# Shaping an antibody interface against a DUF493 protein

The target is a small bacterial protein containing a DUF493 domain. Its binding site spans a loop, nearby strands and parts of the helices. The binder is an antibody Fv, numbered sequentially along each chain.

Target: MTTQPPDPKLTMVYPCAWVFKVIGADPAALRAAAAEVFGDTPCAISTSNSSRTGRYHCLNLQVAVADEATRQTFHHQLKQHAAVKLVL

Starting design: VH: QVQLVQSGAEMKKPGSSVKVSCKASGGTYIIRAIDWVRQAPGQGLEWMGGIYLNINLTKYAEKFQGRLTITADRATNTAYMELSSLRFEDTAIYYCARIRTNPAAPNDNDYWGQGTLVTVSS VL: DIVMTQSPLSLPVTPGEPASISCRSNQSIDHPNGVGFFNWYLQRPGQSPQVLIYFISDRAPGVPDRFSGSGSGTDFTLKISRVEAEDVGVYYCMQIVGYTITFGPGTKVDIK

Predicted complex (target, then binder):
Amino acid sequence: MTTQPPDPKLTMVYPCAWVFKVIGADPAALRAAAAEVFGDTPCAISTSNSSRTGRYHCLNLQVAVADEATRQTFHHQLKQHAAVKLVL
Amino acid sequence: QVQLVQSGAEMKKPGSSVKVSCKASGGTYIIRAIDWVRQAPGQGLEWMGGIYLNINLTKYAEKFQGRLTITADRATNTAYMELSSLRFEDTAIYYCARIRTNPAAPNDNDYWGQGTLVTVSS
Amino acid sequence: DIVMTQSPLSLPVTPGEPASISCRSNQSIDHPNGVGFFNWYLQRPGQSPQVLIYFISDRAPGVPDRFSGSGSGTDFTLKISRVEAEDVGVYYCMQIVGYTITFGPGTKVDIK
């Protein structure tokens, strides 16, 4: 149980579209991670400015999440994927 | 190669219920998400609801809330819909579909069942 | 309630000529509370629906390049650059926002 009161800006209304920002060295592997984690869950993909650094690439993964537990599960699964260095 | 194979046609009386099955076979797809869509004679496509197993969600179109139950059994790779309190206007072809909603998956496509005719008559 | 319209509802065509079908929704696929998709389907007589275009403009596998989709937000168009006899059937637009799916009423394409 959290000891902090909820921040009104952080209160989420579900279902909603959530954006996971994933960073990794191989953009094809990042797309494969999104396919594996989200499966048949509706997902939109775009790139962000940091994809131009040459060393690391960032994908924005917009996903329709039904509740907080689902959002946390997806975050965890992305974070555990070998292709994903960082989830923002 | 993946096929959604539906149960056969049904003749039903008003006030009864119908249960239609949708089995995924012919490939490696294990059911994760199935939508149900119906089409009354001479009419367009009408989404009824769907089941999304990986996120434990079942969603119904408002029109069918209270009469429609969608379930799935991963052990048999089969989804079901059950529509209760049947009316004459429920006469339709009922389709199950796995709709592509993730652009990250290469070479992906929709899978649609062959349809199941349900006729409601006295 | 989400309402989708299509124009025209009936489209008699001459093979070799272009055709265009419009679809309009009262809900944008860019809605911040849901991931949005827009697809086009063809249902030939006696068959299950088949996807022609997914994600507004991406042709499904095996769909000829004479089919193209465009649009954004609430307004979408399917174009056939040169109609073939095999293109006969009912064309449906379809929107997904979050987990809610809505079909347009359909456009029946027939040979004149």

All structures and binding outcomes here come from computer prediction, not measurement. Each variant is compared with the baseline, the best design up to that point.

## The target loop at Asp40 and Pro42

Problem: Do light G36S and F37L, both in CDR-L1, do anything to binding?

Solution: Yes, they are predicted to strengthen it, and this variant becomes the baseline. Light position 36 has no steady contact as either Gly or Ser. Light Phe37 lies against target Pro42 and Cys43, while the smaller Leu keeps only Pro42. These contacts do not explain the gain.

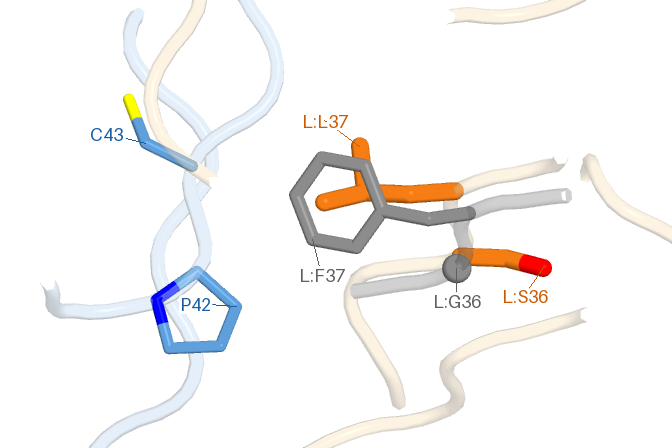
Light F37L and G36S near target Pro42 and Cys43, with old side chains gray, new ones orange and target residues blue. The close-ups each come from a single predicted structure, whose polar contacts are dashed; the text counts only contacts that most of the models share.

Problem: Does heavy A33R, in CDR-H1, cost us any binding?

Solution: Yes, predicted binding is lost, so heavy Ala33 stays. Both Ala and Arg rest against target Asp40, but Arg forms no salt bridge, and heavy Asp108 now sits near that like charge. Target Asp40 already pairs with heavy Arg32 and Arg98, so another long cation may simply crowd it.

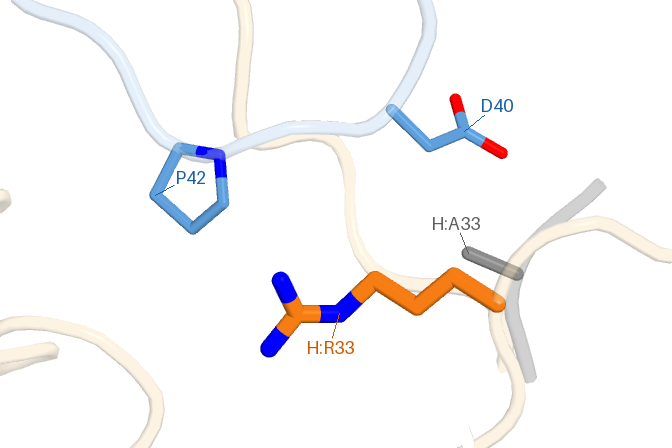
Heavy A33R beside target Asp40 and Pro42.

## The heavy CDR-H3 and CDR-H2 loops

Problem: If the baseline acquires heavy P103S, in CDR-H3, which way does binding move?

Solution: Probably nowhere; the prediction stays flat and the edit is dropped. Heavy Pro103 nestles against target Cys43 and Ile45. Ser, with a backbone NH and a hydroxyl, hydrogen-bonds to their backbones instead, while heavy Ala104 loses touch with target Ala35. The new bonds seem only to offset the lost packing.

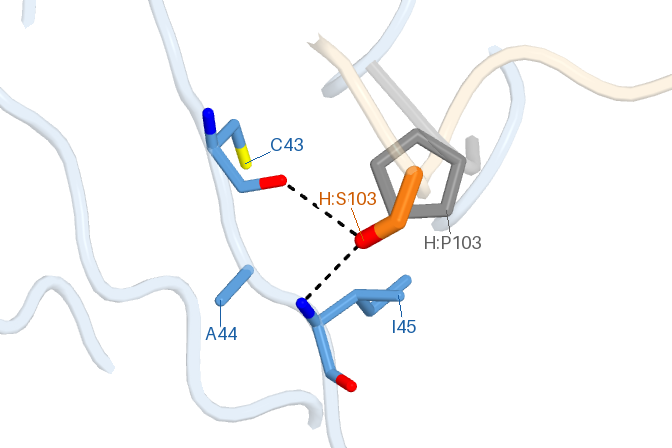
Heavy P103S beside target Cys43, Ala44 and Ile45.

Problem: Does heavy L57F, in CDR-H2, affect binding at all?

Solution: Not really; it is predicted to be neutral and is not kept. Heavy Leu57 only grazes target Ala66, whereas Phe settles against it, as does light Tyr99. Extra bulk here apparently adds little.

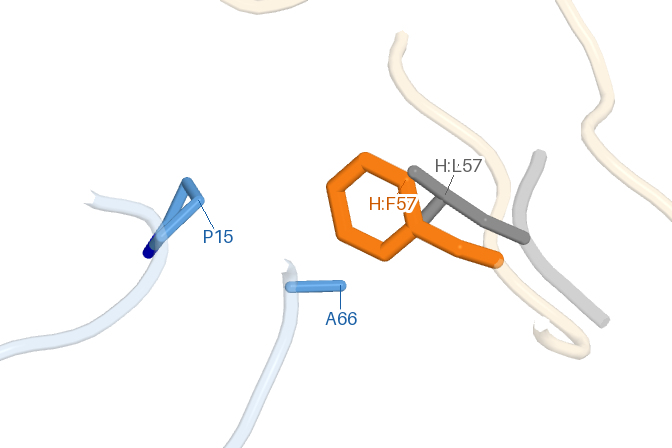
Heavy L57F near target Pro15 and Ala66.

Problem: Is there a price for heavy P103R with A104V?

Solution: Yes, modelled binding weakens, and both are discarded. Heavy Arg103 gives up Pro's packing on target Cys43 and Ile45. Heavy Val104 keeps Ala's contacts with target Ala34 and Ala35 and adds Arg31. A positive charge near target Arg31 may be unwelcome, though the edits are not tested separately.

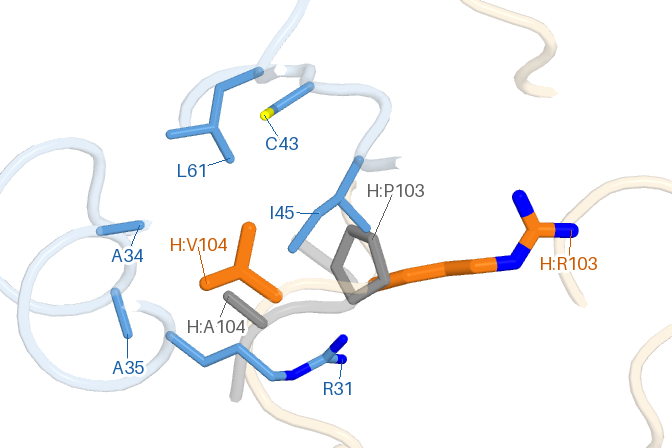
Heavy P103R and A104V among target Arg31, Ala34, Ala35, Cys43, Ile45 and Leu61.

## The strand face around Ala64 and its surroundings

Problem: Where does binding go with light G34V, in CDR-L1, and G98N, in CDR-L3?

Solution: Upward, by prediction, and both join the baseline. The original glycines hardly reach the target. Light Val34 still only brushes target Ala17 and Gln62, but light Asn98 sits against target Pro15 and Ala64. Light Val35 and Tyr99 also gain packing, on target Ala17 and Pro15 respectively. Together, the edits may seat the loops more snugly.

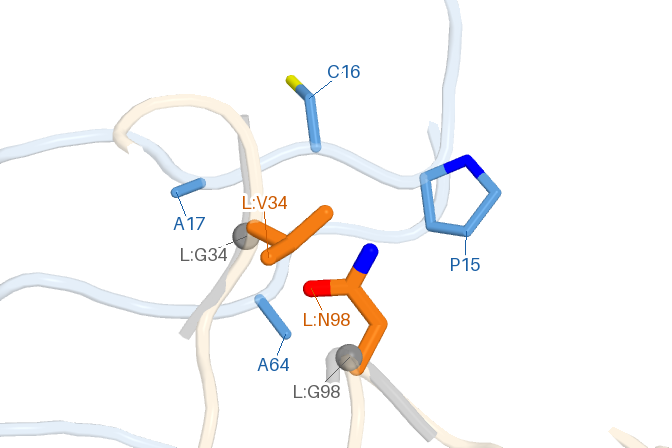
Light G98N and G34V near target Pro15, Cys16, Ala17 and Ala64.

Problem: Does light L37M make any difference?

Solution: Not really; computed binding is about the same, so light Leu37 remains. Met covers target Pro42 as Leu does, although light Asn98 slips off target Pro15. Either flexible hydrophobic side chain seems adequate.

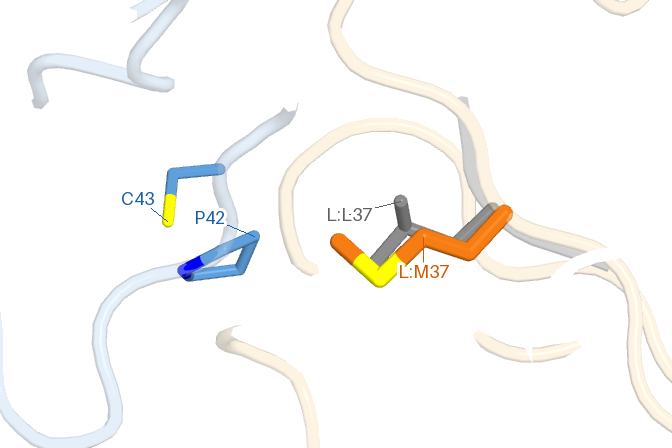
Light L37M beside target Pro42 and Cys43.

Problem: Do heavy I55H, light P32S and light V35T cost us anything?

Solution: Yes, predicted binding falls, and none is kept. Heavy His55 trades Ile's contact with target Thr70 for Thr41, Ala66 and Phe74, hydrogen-bonding to Thr41. Light Ser32 makes a backbone hydrogen bond with target Gln62, which Pro only skims. Light Thr35 bonds to the target Ala64 backbone but loses Val's packing on Ala17, Gln62 and Val63. A hydroxyl in that largely nonpolar patch is a plausible cause, but an unproven one.

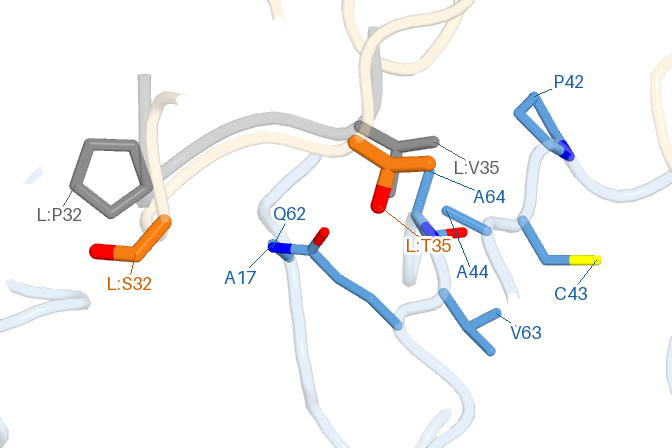
Light V35T and P32S near target Ala17, Pro42, Cys43 and Gln62 to Ala64.

Problem: With heavy T101V and light V35I, which way does binding shift?

Solution: Probably neither way; the prediction is level and the baseline stands. Heavy Val101 lacks Thr's hydrogen bond to the target Asp40 backbone but packs along Asp40 to Pro42. Light Ile35 keeps all of Val's partners, while light Leu37 leaves target Pro42. This fits a preference for a hydrophobic residue at light position 35.

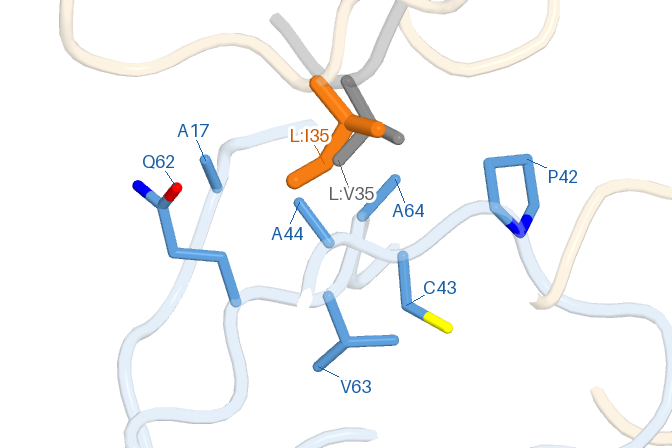
Light V35I against target Ala17, Pro42, Cys43 and Gln62 to Ala64.

## The strand edge at Cys43 and Ile45

Problem: Does heavy P103E do anything to binding?

Solution: Yes, it is predicted to strengthen it, and the edit is carried forward. Glu keeps Pro's backbone bond to target Arg31 and its packing on Ile45, and adds hydrogen bonds to the target Cys43 and Ile45 backbones. Ser forms similar bonds without benefit, so the retained packing or the negative charge may matter. That charge could ease repulsion between target Arg31 and heavy Arg100, now close together, though no salt bridge appears.

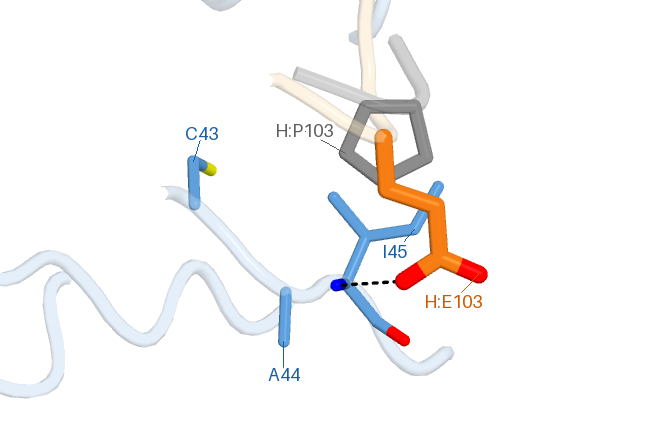
Heavy P103E along target Cys43, Ala44 and Ile45.

Problem: Do we give up any binding with heavy T101A and E103K?

Solution: Yes, the prediction worsens, so the baseline is unchanged. Heavy Ala101 loses the hydrogen bond to the target Asp40 backbone. Heavy Lys103 still lies on target Ile45 but no longer bonds to its backbone. Since the level variant with heavy Val101 also lacks the Asp40 bond, suspicion leans toward Lys, echoing the earlier Arg.

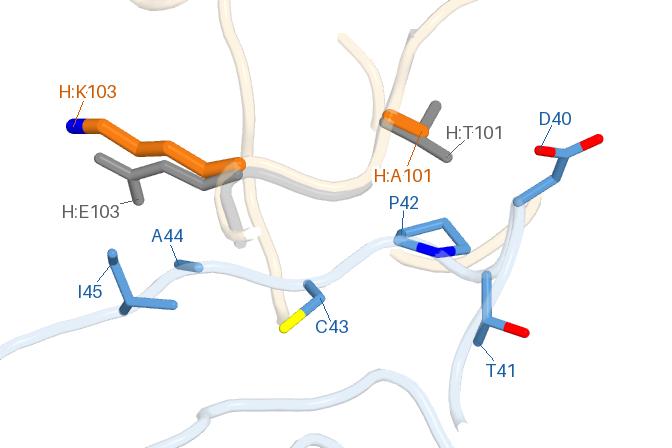
Heavy E103K and T101A along target Asp40 to Ile45.

## Around Thr41 and the rim of the site

Problem: If the baseline takes on heavy A33S, heavy I55V and light H31D, where does binding head?

Solution: Upward, according to the model, and all three enter the baseline. Heavy Ser33 keeps Ala's contact with target Asp40 and adds a hydrogen bond to it. Heavy position 55 moves from target Thr70 to Ala66, and heavy Asn54 gains a bond to the target Phe38 backbone. Light Asp31, like His, only skirts target Gln62. No single edit can be credited.

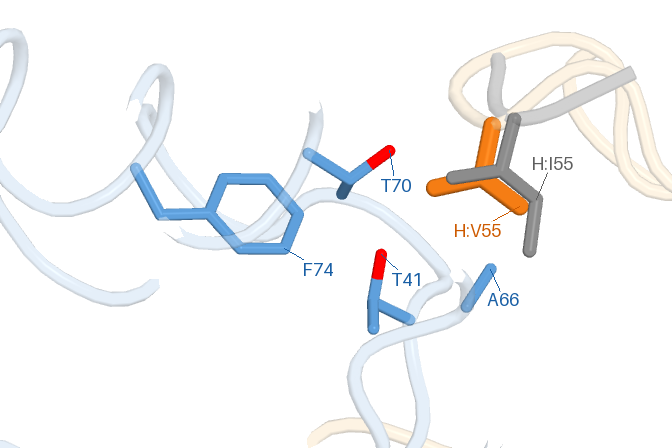
Heavy I55V near target Thr41, Ala66, Thr70 and Phe74.

Problem: Do heavy N54T and light P32D change binding?

Solution: Not really; they are predicted to be neutral and are set aside. Heavy Thr54 swaps Asn's hydrogen bonds with target Phe38 and Thr41 for packing on Phe74, seemingly an even trade. Light Asp32 keeps Pro's backbone bond to target Gln62.

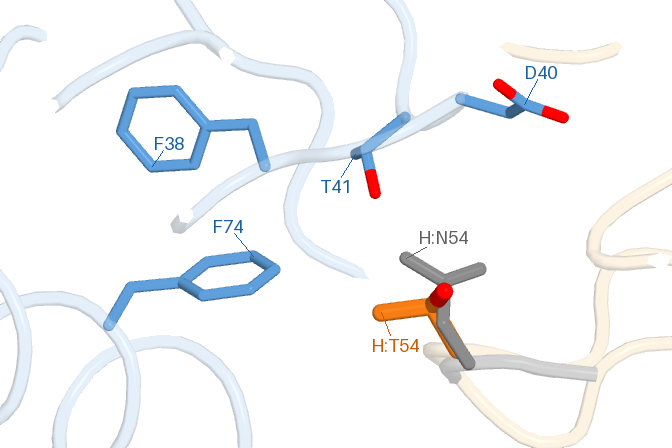
Heavy N54T among target Phe38, Asp40, Thr41 and Phe74.

Problem: Is any binding sacrificed with heavy N54H, T101H and P106Q?

Solution: No, predicted binding holds, but without a gain none is adopted. Heavy His54 loses the bond to target Phe38 yet still bonds to Thr41. Heavy His101 drops the target Asp40 bond while keeping its Pro42 packing and Cys43 backbone pairing. Heavy Gln106 leans on target Arg31, which Pro scarcely reaches. The gains and losses may cancel.

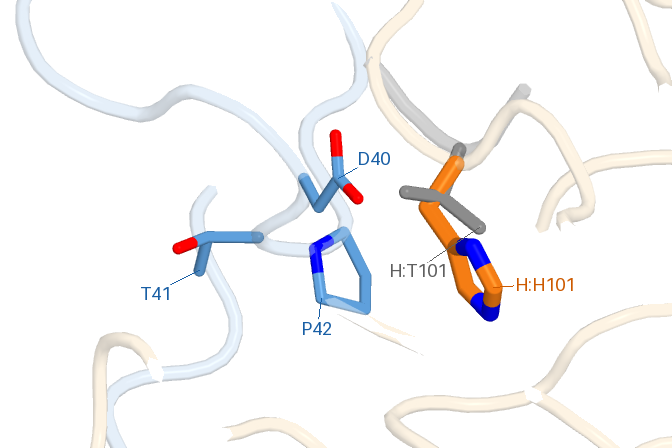
Heavy T101H beside target Asp40, Thr41 and Pro42.

Problem: Which direction does binding take with heavy S33A and light N98L?

Solution: Probably none; it stays flat in the prediction, and the baseline is retained. Heavy Ala33 loses the hydrogen bond to target Asp40, and heavy Asn54 loses its bond to target Phe38. Light Leu98 keeps Asn's contact with target Ala64 and adds Cys16. Either the Ser bond matters little or Leu compensates.

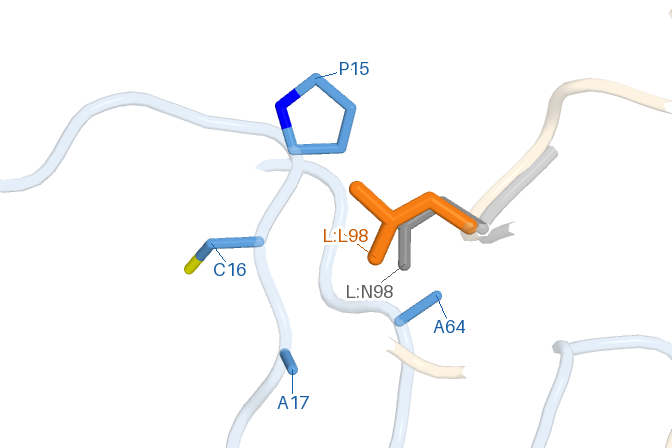
Light N98L near target Pro15, Cys16, Ala17 and Ala64.

## What this target wants

The best design carries heavy A33S, I55V and P103E with light H31D, G34V, G36S, F37L and G98N. It is predicted to bind far better than the starting design, with a confidently modelled interface.

Final design: VH: QVQLVQSGAEMKKPGSSVKVSCKASGGTYIIRSIDWVRQAPGQGLEWMGGIYLNVNLTKYAEKFQGRLTITADRATNTAYMELSSLRFEDTAIYYCARIRTNEAAPNDNDYWGQGTLVTVSS VL: DIVMTQSPLSLPVTPGEPASISCRSNQSIDDPNVVSLFNWYLQRPGQSPQVLIYFISDRAPGVPDRFSGSGSGTDFTLKISRVEAEDVGVYYCMQIVNYTITFGPGTKVDIK

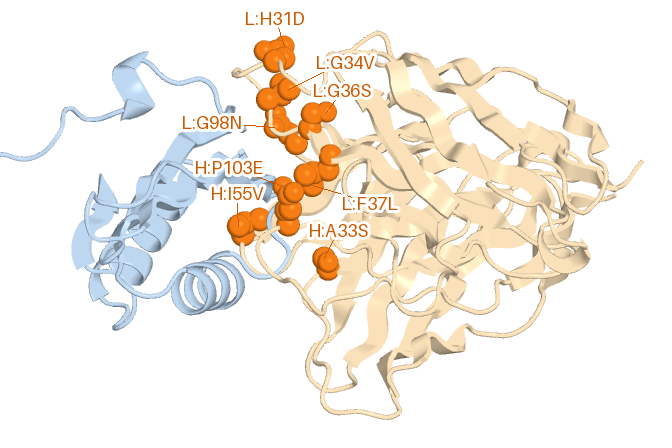
The whole final complex, with the target pale blue, the binder pale orange and side chains that differ from the start as orange spheres.

The predictions favor a small residue, Ser or Ala, at heavy position 33, with heavy Arg32 and Arg98 forming salt bridges to target Asp40. Heavy positions 101 and 103 pair with the target Cys43 backbone. The first appears to tolerate Thr, Val or His, while the second does best with Glu.

On the strand face, the favored designs keep Val or Ile at light position 35 and Leu or Met at 37. Light Asn98 or Leu98 covers target Ala64 alongside light Tyr99.

The predictions argue against Arg at heavy position 33. More tentatively, since these edits come in combinations, they disfavor Arg or Lys at heavy position 103 and a polar side chain at light position 35.